The target was bacterial shikimate kinase.

Target sequence: MRCKKVFLVGFMCSGKTTVGKSLAKTMGWNFVDVDQEVERSEGMTIEKIFSLKGEEYFRRREWQTLMEISKGEGIVISTGGGLGASPEAMEWMKERGLVVWLKVSFDTFLKRCGEDPKRPLLKRSTEEILRLFEDRSKVYSTAHLTLEGEKDCEVLVKDIMEACNGY

Starting minibinder sequence: MTLENMAADANESDEGARRFGDALRAYRDARRAGEPYVVRLSQESPSGTRMEFYMDSTFNKPHFDYVWARYEAILRERAERRAAQ

Structure prediction before any mutation:
């Protein structure tokens, strides 16, 4: 009847962490962000992991971390933009809980994060970023449920809870 | 090759609502038969937001009851509006 896990997928700045924390609090569940958990367990930032151990190592740790935190129930899991766009990870998550895409338009992404000089992705051309956005959206679109990520957090939480309760 | 039906939106029009219901029934029948069937369905949540469902008969069973109940509510709302005109 009620789902036992919720996975949030979506491009960076789509609100996964904000909505995920609020959803978990409202449900009385735990919240985990996969990338934050990788940083905690490695004792260093993702940027440092890339420079010291490489991207392939980070992607492997992302996967391992997702599988480890998914053993429990009563949990909301926010995924990084890359992990949630892996077809293998998407199918894996869909077998284990309710997967929700918080979809925002490219324009909304730019408004939220487009002028942040601290984001490495934004050092690429707009065309390259748009291509990545479109490629990742193809995978996100196969999530069980897609919601308009521009809507208020309270509305999104209510909608996810209702879908989870009819699960 | 995995998507076999058009996307349908229950709130778009009377035709949209009919296509939505047809797709839900096809999904249900395919799931009961163990046959692959994939469709995208959209409808307004009770809070007025757009909800889009990617319905795959092989592992999306949990959404059917919620989606169906909300669809029936939309049909009742549409019928009430027509009766009030």
């Amino acid at each position: 009847m009620r789902c036992k896990k919720v996975f949030l997928v979506g491009f960076m700045c789509s609100g996964k962490t904000t909505v995920g924390k609020s959803l978990a609090k409202t449900m009385g569940w735990n919240f985990v962000d996969v990338d934050q958990e990788v940083e905690r367990s490695e004792g260093m930032t993702i940027e440092k992991i890339f420079s010291l151990k490489g991207e392939e190592y980070f992607r492997r740790r992302e996967w391992q971390t997702l599988m480890e935190i998914s053993k429990g129930e009563g949990i909301v899991i926010s995924t990084g933009g890359g992990l949630g766009a892996s077809p293998e990870a998407m199918e894996w998550m869909k077998e284990r809980g309710l997967v929700v895409w918080l979809k925002v338009s490219f324009d909304t992404f730019l408004k939220r994060c487009g002028e942040d000089p601290k984001r490495p992705l934004l050092k690429r051309s707009t065309e390259e970023i748009l291509r990545l956005f479109e490629d990742r959206s193809k995978v996100y679109s196969t999530a069980h449920l897609t919601l308009e990520g521009e809507k208020d957090c309270e509305v999104l939480v209510k909608d996810i809870m209702e879908a989870c309760n009819g699960y | 090759m995995t998507l076999e039906n058009m996307a349908a939106d229950a709130n778009e029009s009377d035709e949209g609502a009919r296509r939505f219901g047809d797709a839900l029934r096809a999904y249900r029948d395919a799931r009961r038969a163990g046959e692959p069937y994939v469709v995208r369905l959209s409808q307004e949540s009770p809070s007025g937001t757009r909800m889009e469902f990617y319905m795959d008969s092989t592992f999306n069973k949990p959404h059917f009851d919620y989606v169906w109940a909300r669809y029936e509510a939309i049909l009742r709302e549409r019928a009430e509006r027509r009766a009030a005109q």

All structures and effects on binding described here were computed, based on how a structure prediction model judged the interface, and none was measured.

The first step combined Y54M and Y66I. Binder Y54, on the third strand, rested against target T142 and shared a backbone hydrogen bond with H144, while binder Y66, on the second helix, lay against target E162 and G166. The predicted result for binding was a large loss relative to the starting design, which remained the baseline. The variant could not be placed on the target with confidence. Removing two broad aromatic side chains probably cost too much packing, though the blame could not be divided between them.

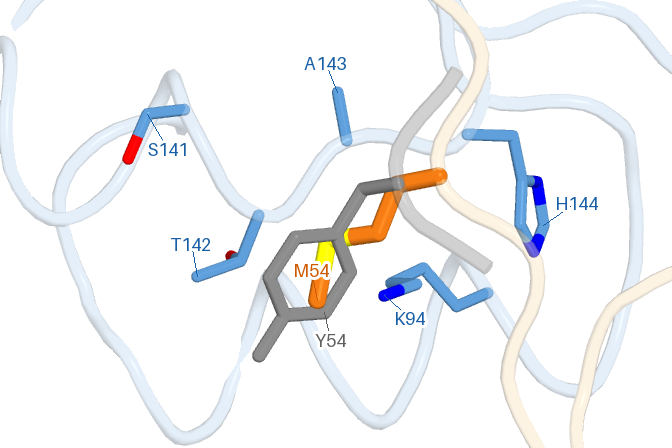
Y54M near target T142 and H144, with the old side chain in gray, the new one in orange and target residues in blue. In every panel, a dashed line is a polar contact in that particular model; the discussion ignores those that don't recur across predictions.

The second step paired E52Q with Y66N. Binder E52, also on the third strand, was hydrogen bonded backbone to backbone with target T146, and Y66 had its contacts with target E162 and G166. This variant was predicted to perform far worse than the baseline, and no reliable bound arrangement emerged. Glutamine can make the same backbone bond as glutamate, so the small, polar asparagine was a natural suspect, but neither mutation was tested alone.

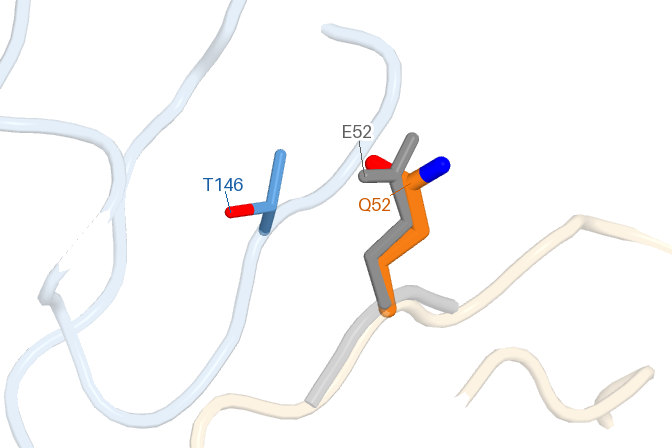
E52Q beside target T146.

Step three tried Y54M with Y66W, replacing the tyrosine at target T142 and H144 and the one at target E162 and G166. Binding was expected to fall sharply, and the modelled complex was too uncertain to read contacts from. A large aromatic at position 66 was apparently not enough: methionine may have been a poor substitute at 54, tryptophan may have fitted badly, or both.

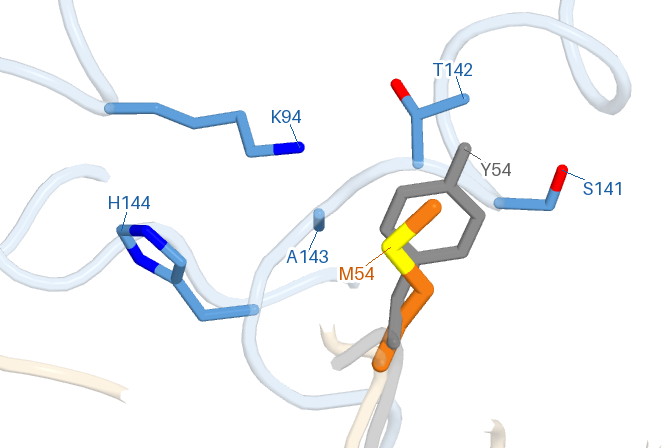
Y54M with target K94 and the stretch from S141 to H144.

Step four made T49S and Y54H. Binder T49, on the third strand, touched target K151 and V155 and hydrogen bonded to D159, while Y54 sat at target T142 and H144. With these mutations, the binder's predicted grip was much worse. S49 kept K151 and the D159 bond but lost V155, consistent with the removal of threonine's methyl group. H54 retained the tyrosine's contacts. Elsewhere, binder R40 lost a hydrogen bond to target S141, and binder H63 came off target L98. Several small losses may have added up.

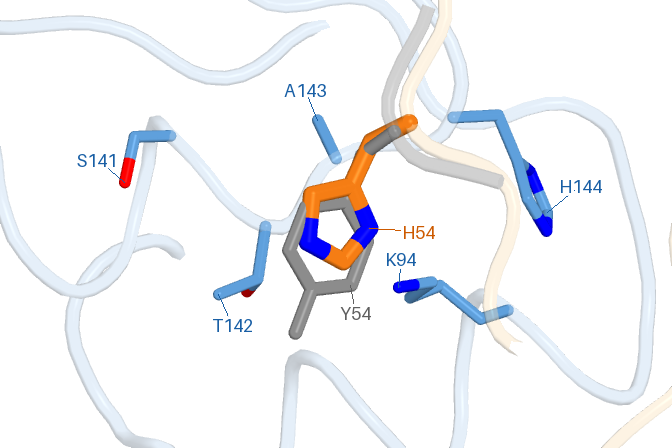
Y54H next to target S141, T142 and H144.

Step five was Y54K alone, at the same site against target T142 and H144. The computed effect on binding was a large loss, with no trustworthy placement of the binder. Here one mutation was sufficient. A flexible, charged lysine probably could not supply the flat packing surface of the ring, and nearby target K94 may have made a positive charge less welcome.

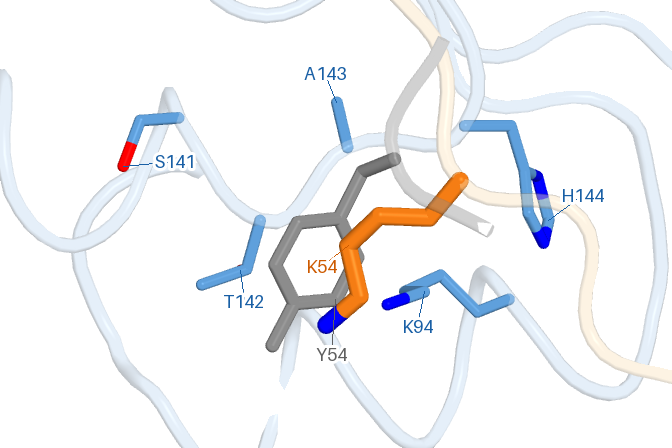
Y54K with target K94, T142 and H144.

Step six introduced E4V, in a loop near the binder's N terminus, and A69G, in the second helix. Neither original residue had a consistent contact with the target. The variant was predicted to perform better than the baseline, so both mutations were carried forward. The new residues made no lasting contact either. Binder F59 gained packing against target E95, while binder R40 lost a hydrogen bond to target S141 and binder N60 stopped packing against target H144. Glycine may have let the helix settle differently, but the contacts did not explain the gain or show which mutation produced it.

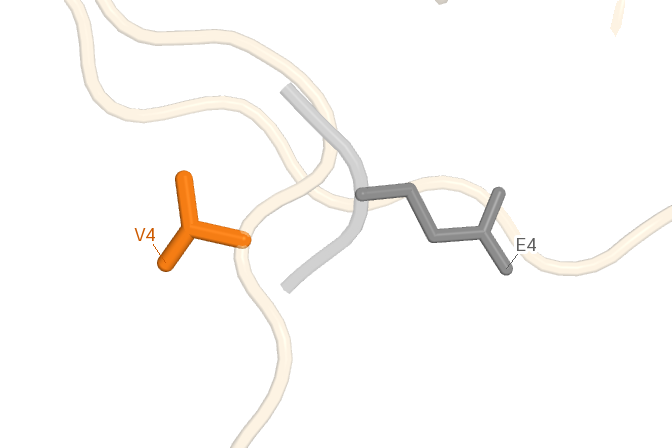
E4V, with the old binder laid onto the new pose and no target residue close enough to draw.

Step seven changed two residues of the second helix, with F64I and Y66I. In the new baseline, binder F64 lay against target L98 and H144, and Y66 covered target E162, A163 and G166, with a backbone hydrogen bond to G166. Binding was expected to decrease greatly. I64 had no stable contact, I66 kept only the packing against A163 and G166, and binder F59 lost target E95. Isoleucine is shorter than either aromatic and its beta branching is less suited to a helix, so both reach and helix stability may have suffered.

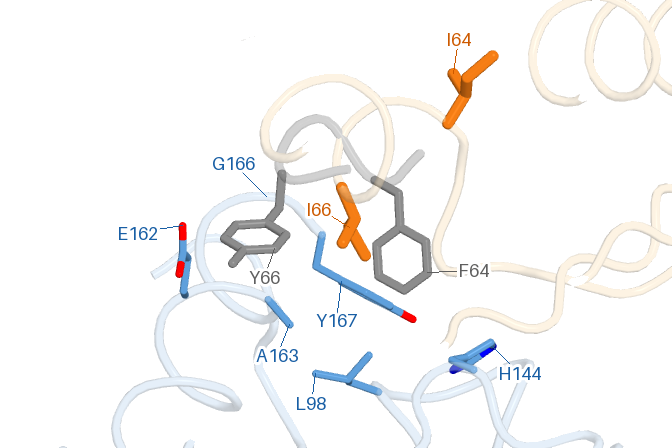
F64I and Y66I with target L98, H144, E162, A163 and G166.

Step eight combined T49H and P62K. Binder T49 touched target K151 and V155 and bonded to D159, and P62, in the second helix, met target H144 and Y167. The modelled grip on the target became far weaker. H49 preserved the packing but not the D159 hydrogen bond, and K62 kept only Y167. The backbone bond from binder R50 to target E148 also went, as did the contact of binder K61 with target Y167. Histidine probably could not reproduce the short hydroxyl's bonding geometry, although replacing the proline could have mattered as much.

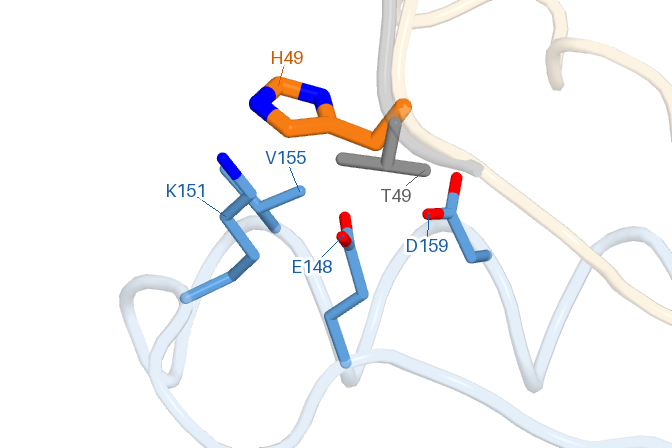
T49H among target E148, K151, V155 and D159.

Step nine was H63L, in the second helix, where the baseline's histidine only grazed target Y167. The predicted result was a gain in binding, and H63L joined E4V and A69G in the baseline. L63 packed against target L98 and H144. In the preceding binder loop, D56 formed a salt bridge with target K94, while also coming near the like-charged E91, and T58 settled against K94. Binder F59 lost target K94 and E95, and binder M51 lost target D159. Leucine likely suited the nonpolar surface around L98 better than the more polar histidine, and the rearranged loop may have contributed.

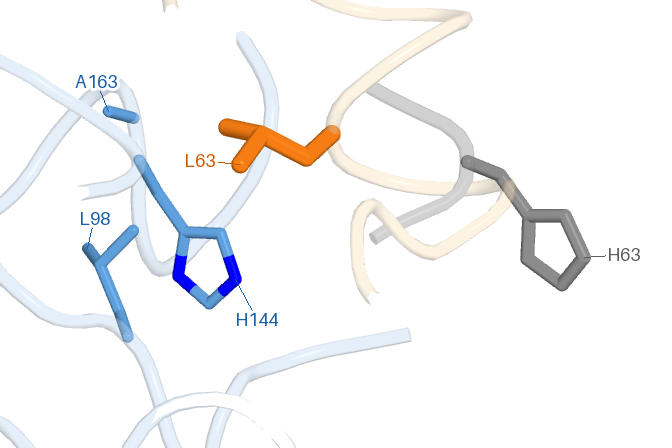
H63L near target L98, H144 and A163, with the old binder laid onto the new pose.

Step ten made E52R and F53D in the third strand. Binder E52 paired through its backbone with target T146, and F53 rested on target L145. The variant was predicted to perform far worse than the baseline and had no dependable bound pose. Putting a carboxylate where a phenyl ring had met a leucine was a plausible cause, though the charge reversal at position 52 could not be ruled out.

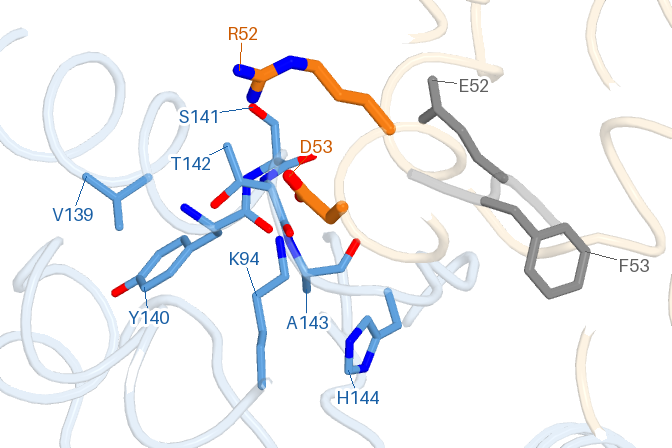
F53D and E52R, with the variant laid onto the earlier design's pose, near target K94 and V139 through H144.

Step eleven paired N11R with G69A, which restored the original alanine. Binder N11, in a loop, had no regular target contact, and G69 just brushed target Y167. Binding was expected to drop steeply. Neither new residue held a contact with the target, and binder Y66 lost its packing against target G166. That fitted the idea that glycine helped seat the helix, but it was a small change for so large a loss, and R11 may have had an indirect effect.

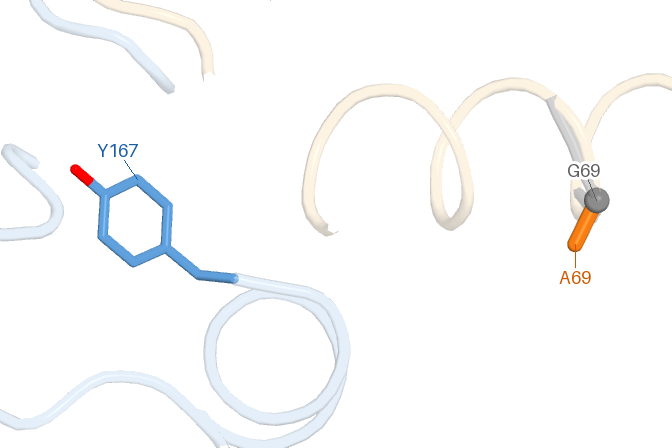
G69A beside target Y167.

Step twelve tested Y54D, replacing the residue that lay on target T142 and paired with the backbone of H144. The binder was predicted to hold the target far less well, and its position could not be modelled reliably. Aspartate is short, charged and a poor strand former. Since lysine had also fared badly, loss of the ring seemed a better explanation than the sign of the charge.

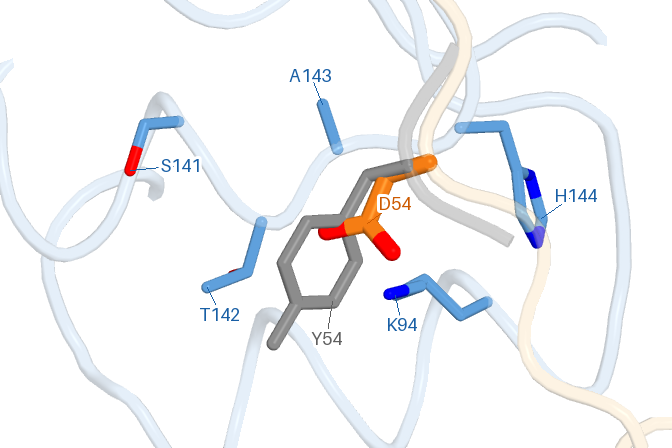
Y54D near target K94, T142 and H144.

Step thirteen made Y54F, again at the contact with target T142 and H144. Computed binding came out about level with the baseline, which kept its tyrosine. F54 preserved both the T142 packing and the backbone hydrogen bond to H144. This suggested that the hydroxyl contributed little and that the six-membered aromatic ring was the useful part.

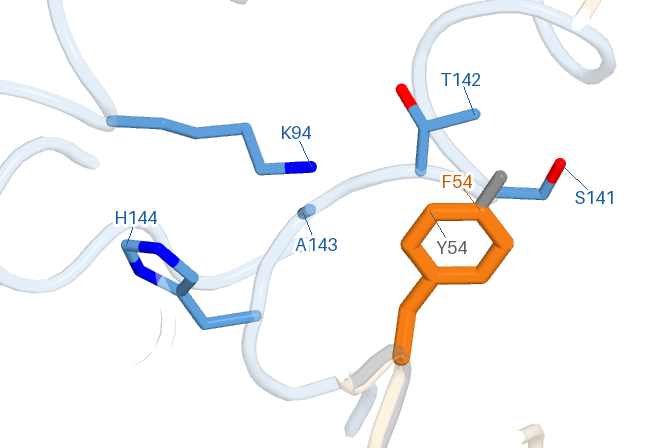
Y54F alongside target T142, A143 and H144.

Step fourteen was T58D. This binder loop threonine leaned on target K94 and hydrogen bonded to H144. The variant was predicted to perform worse than the baseline. D58 made neither contact and sat close to the negative charge of target E95, while binder L63 lost target L98. An acid near K94 might look attractive, but that lysine has E91 and E95 as neighbors, and repulsion from E95 probably compounded the loss of the threonine's contacts.

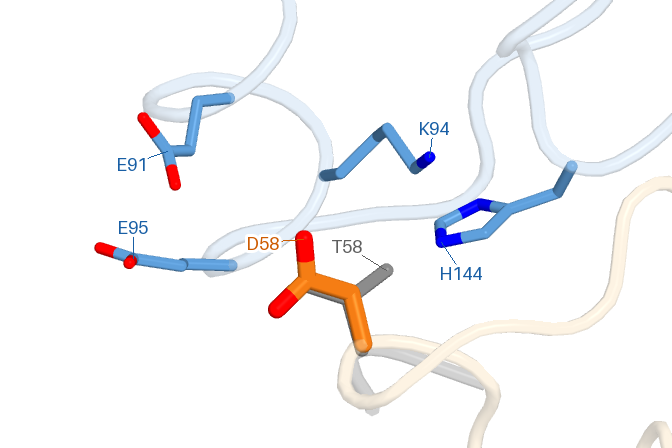
T58D with target E91, K94, E95 and H144.

Step fifteen tried E52Y, at the strand residue whose backbone bonded to target T146. Binding was expected to decrease. Y52 kept that bond and added packing against T146, but the binder shifted on the target. Binder R40 gained a hydrogen bond to target S141 and binder L63 reached target Y167. Meanwhile, binder R50 lost its backbone bond to target E148, and binder D56 left both its salt bridge partner, target K94, and the like-charged E91. The added contacts apparently did not make up for the disturbed strand pairing and salt bridge.

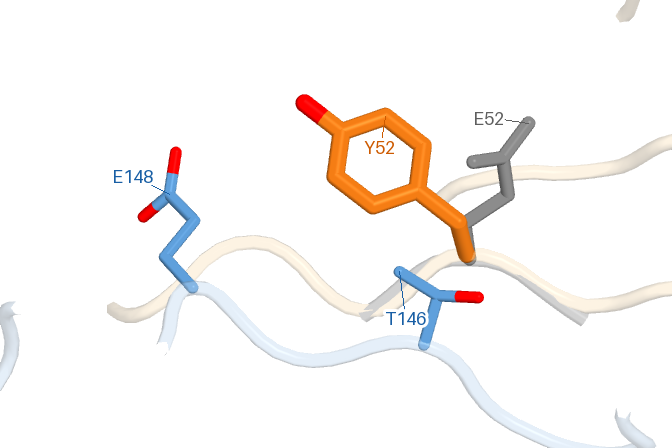
E52Y next to target T146 and E148.

Step sixteen combined F53L and Y66E. Binder F53 sat on target L145, and Y66 now spread across target E162, A163, G166 and Y167. With this pair, the predicted grip was much poorer. L53 made only glancing contact with target H144 and L145, and E66 scarcely reached G166. Binder L63 lost target L98, although binder P46 gained packing against target E162 and binder S47 a backbone hydrogen bond to target D159. Both mutations removed aromatic surface, and a glutamate was probably ill suited to a patch containing E162.

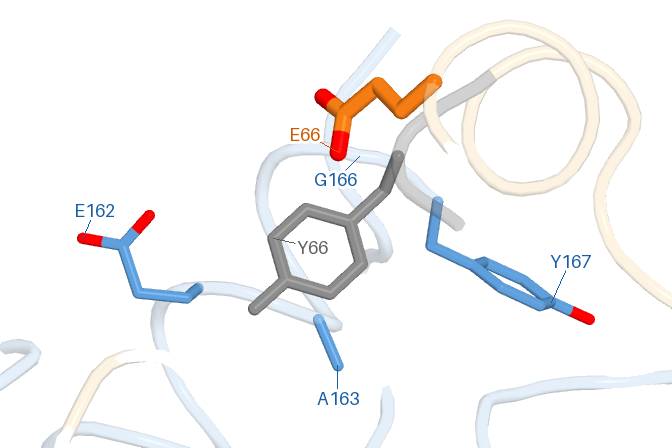
Y66E with target E162, A163, G166 and Y167.

Step seventeen made F59M and R70V. Binder F59, in the loop, no longer had a persistent target contact, and R70, in the second helix, lightly touched target Y167. The computed outcome was a large loss of binding. M59 packed against target K94 and E95, V70 had no stable contact, and the pose moved. Binder K61 gained target Y167, but binder S45 lost its hydrogen bond to target D159, and binder D56 parted from target K94 and E91. Methionine may have competed with D56 for the space at K94, or valine may have weakened the helix.

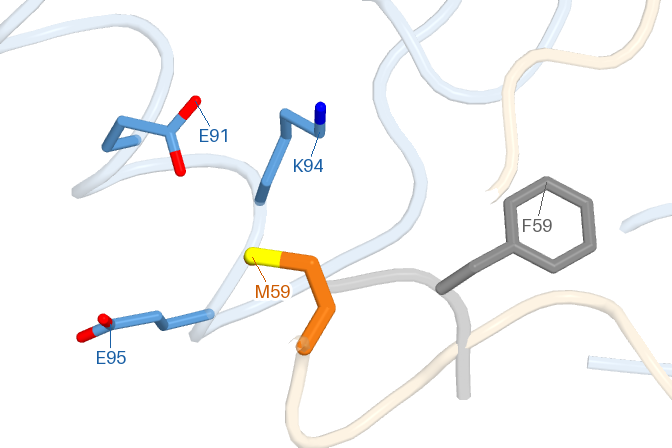
F59M near target E91, K94 and E95, with the old binder laid onto the new pose.

Step eighteen paired Y54R with G69A. Binder Y54 had its contacts with target T142 and H144, and G69 skimmed target Y167. The variant was predicted to perform worse than the baseline. R54 kept the packing and the backbone bond but brought a positive charge near target K94, and A69 packed against Y167. Binder N60 gained target H144, binder R40 lost its bond to the backbone of target S141, and binder D56 moved away from target E91. Arginine's flat guanidinium group may have partly imitated the ring at an electrostatic cost, though its effect could not be separated from that of G69A.

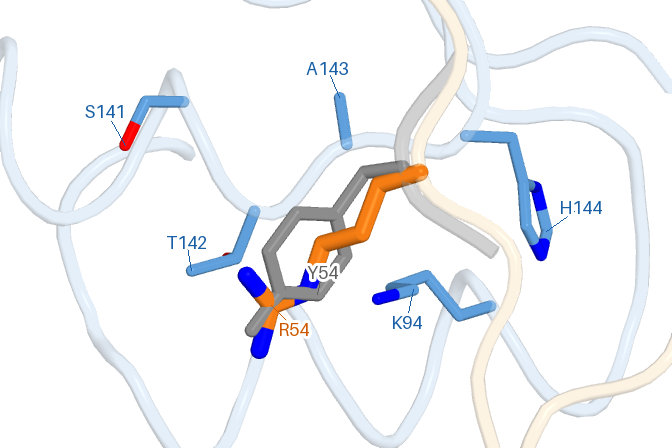
Y54R with target K94, S141, T142 and H144.

The best design overall was the one from step nine, carrying E4V, H63L and A69G. It was predicted to bind far better than the starting design, and its interface was modelled with confidence.

Final sequence: MTLVNMAADANESDEGARRFGDALRAYRDARRAGEPYVVRLSQESPSGTRMEFYMDSTFNKPLFDYVWGRYEAILRERAERRAAQ

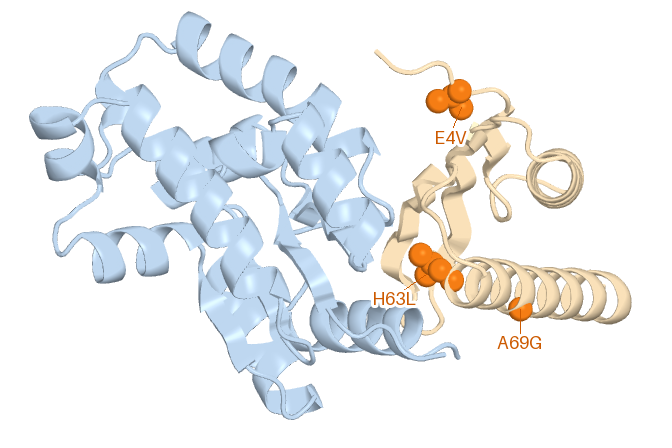
The whole final complex, with the target in pale blue, the binder in pale orange and the side chains that differ from the start as orange spheres.

For this target, the predictions favored a binder strand paired along the target's backbone, with binder R50, E52 and Y54 bonding to target E148, T146 and H144, and binder R40 reaching the backbone of target S141. Hydrophobic M51 and F53 on that strand covered the target's L145 and L147 patch. Position 54 did best with tyrosine or phenylalanine against target T142. At the other end of the strand, the small hydroxyl residues S45, S47 and T49 all hydrogen bonded to target D159.

Beyond the strand, the clearest preference was for leucine over histidine at binder position 63, against target L98 and H144. The best model also had binder D56 and T58 at target K94, and binder Y66 across the target's C-terminal end. Every variant that replaced Y66 fared much worse, though each carried a second mutation, and the gain from V4 and G69 was seen only as a pair. The predictions argued against charged residues at 54, an acid at 58 beside target E95, tyrosine at 52, and trading the interface aromatics for smaller or more polar side chains.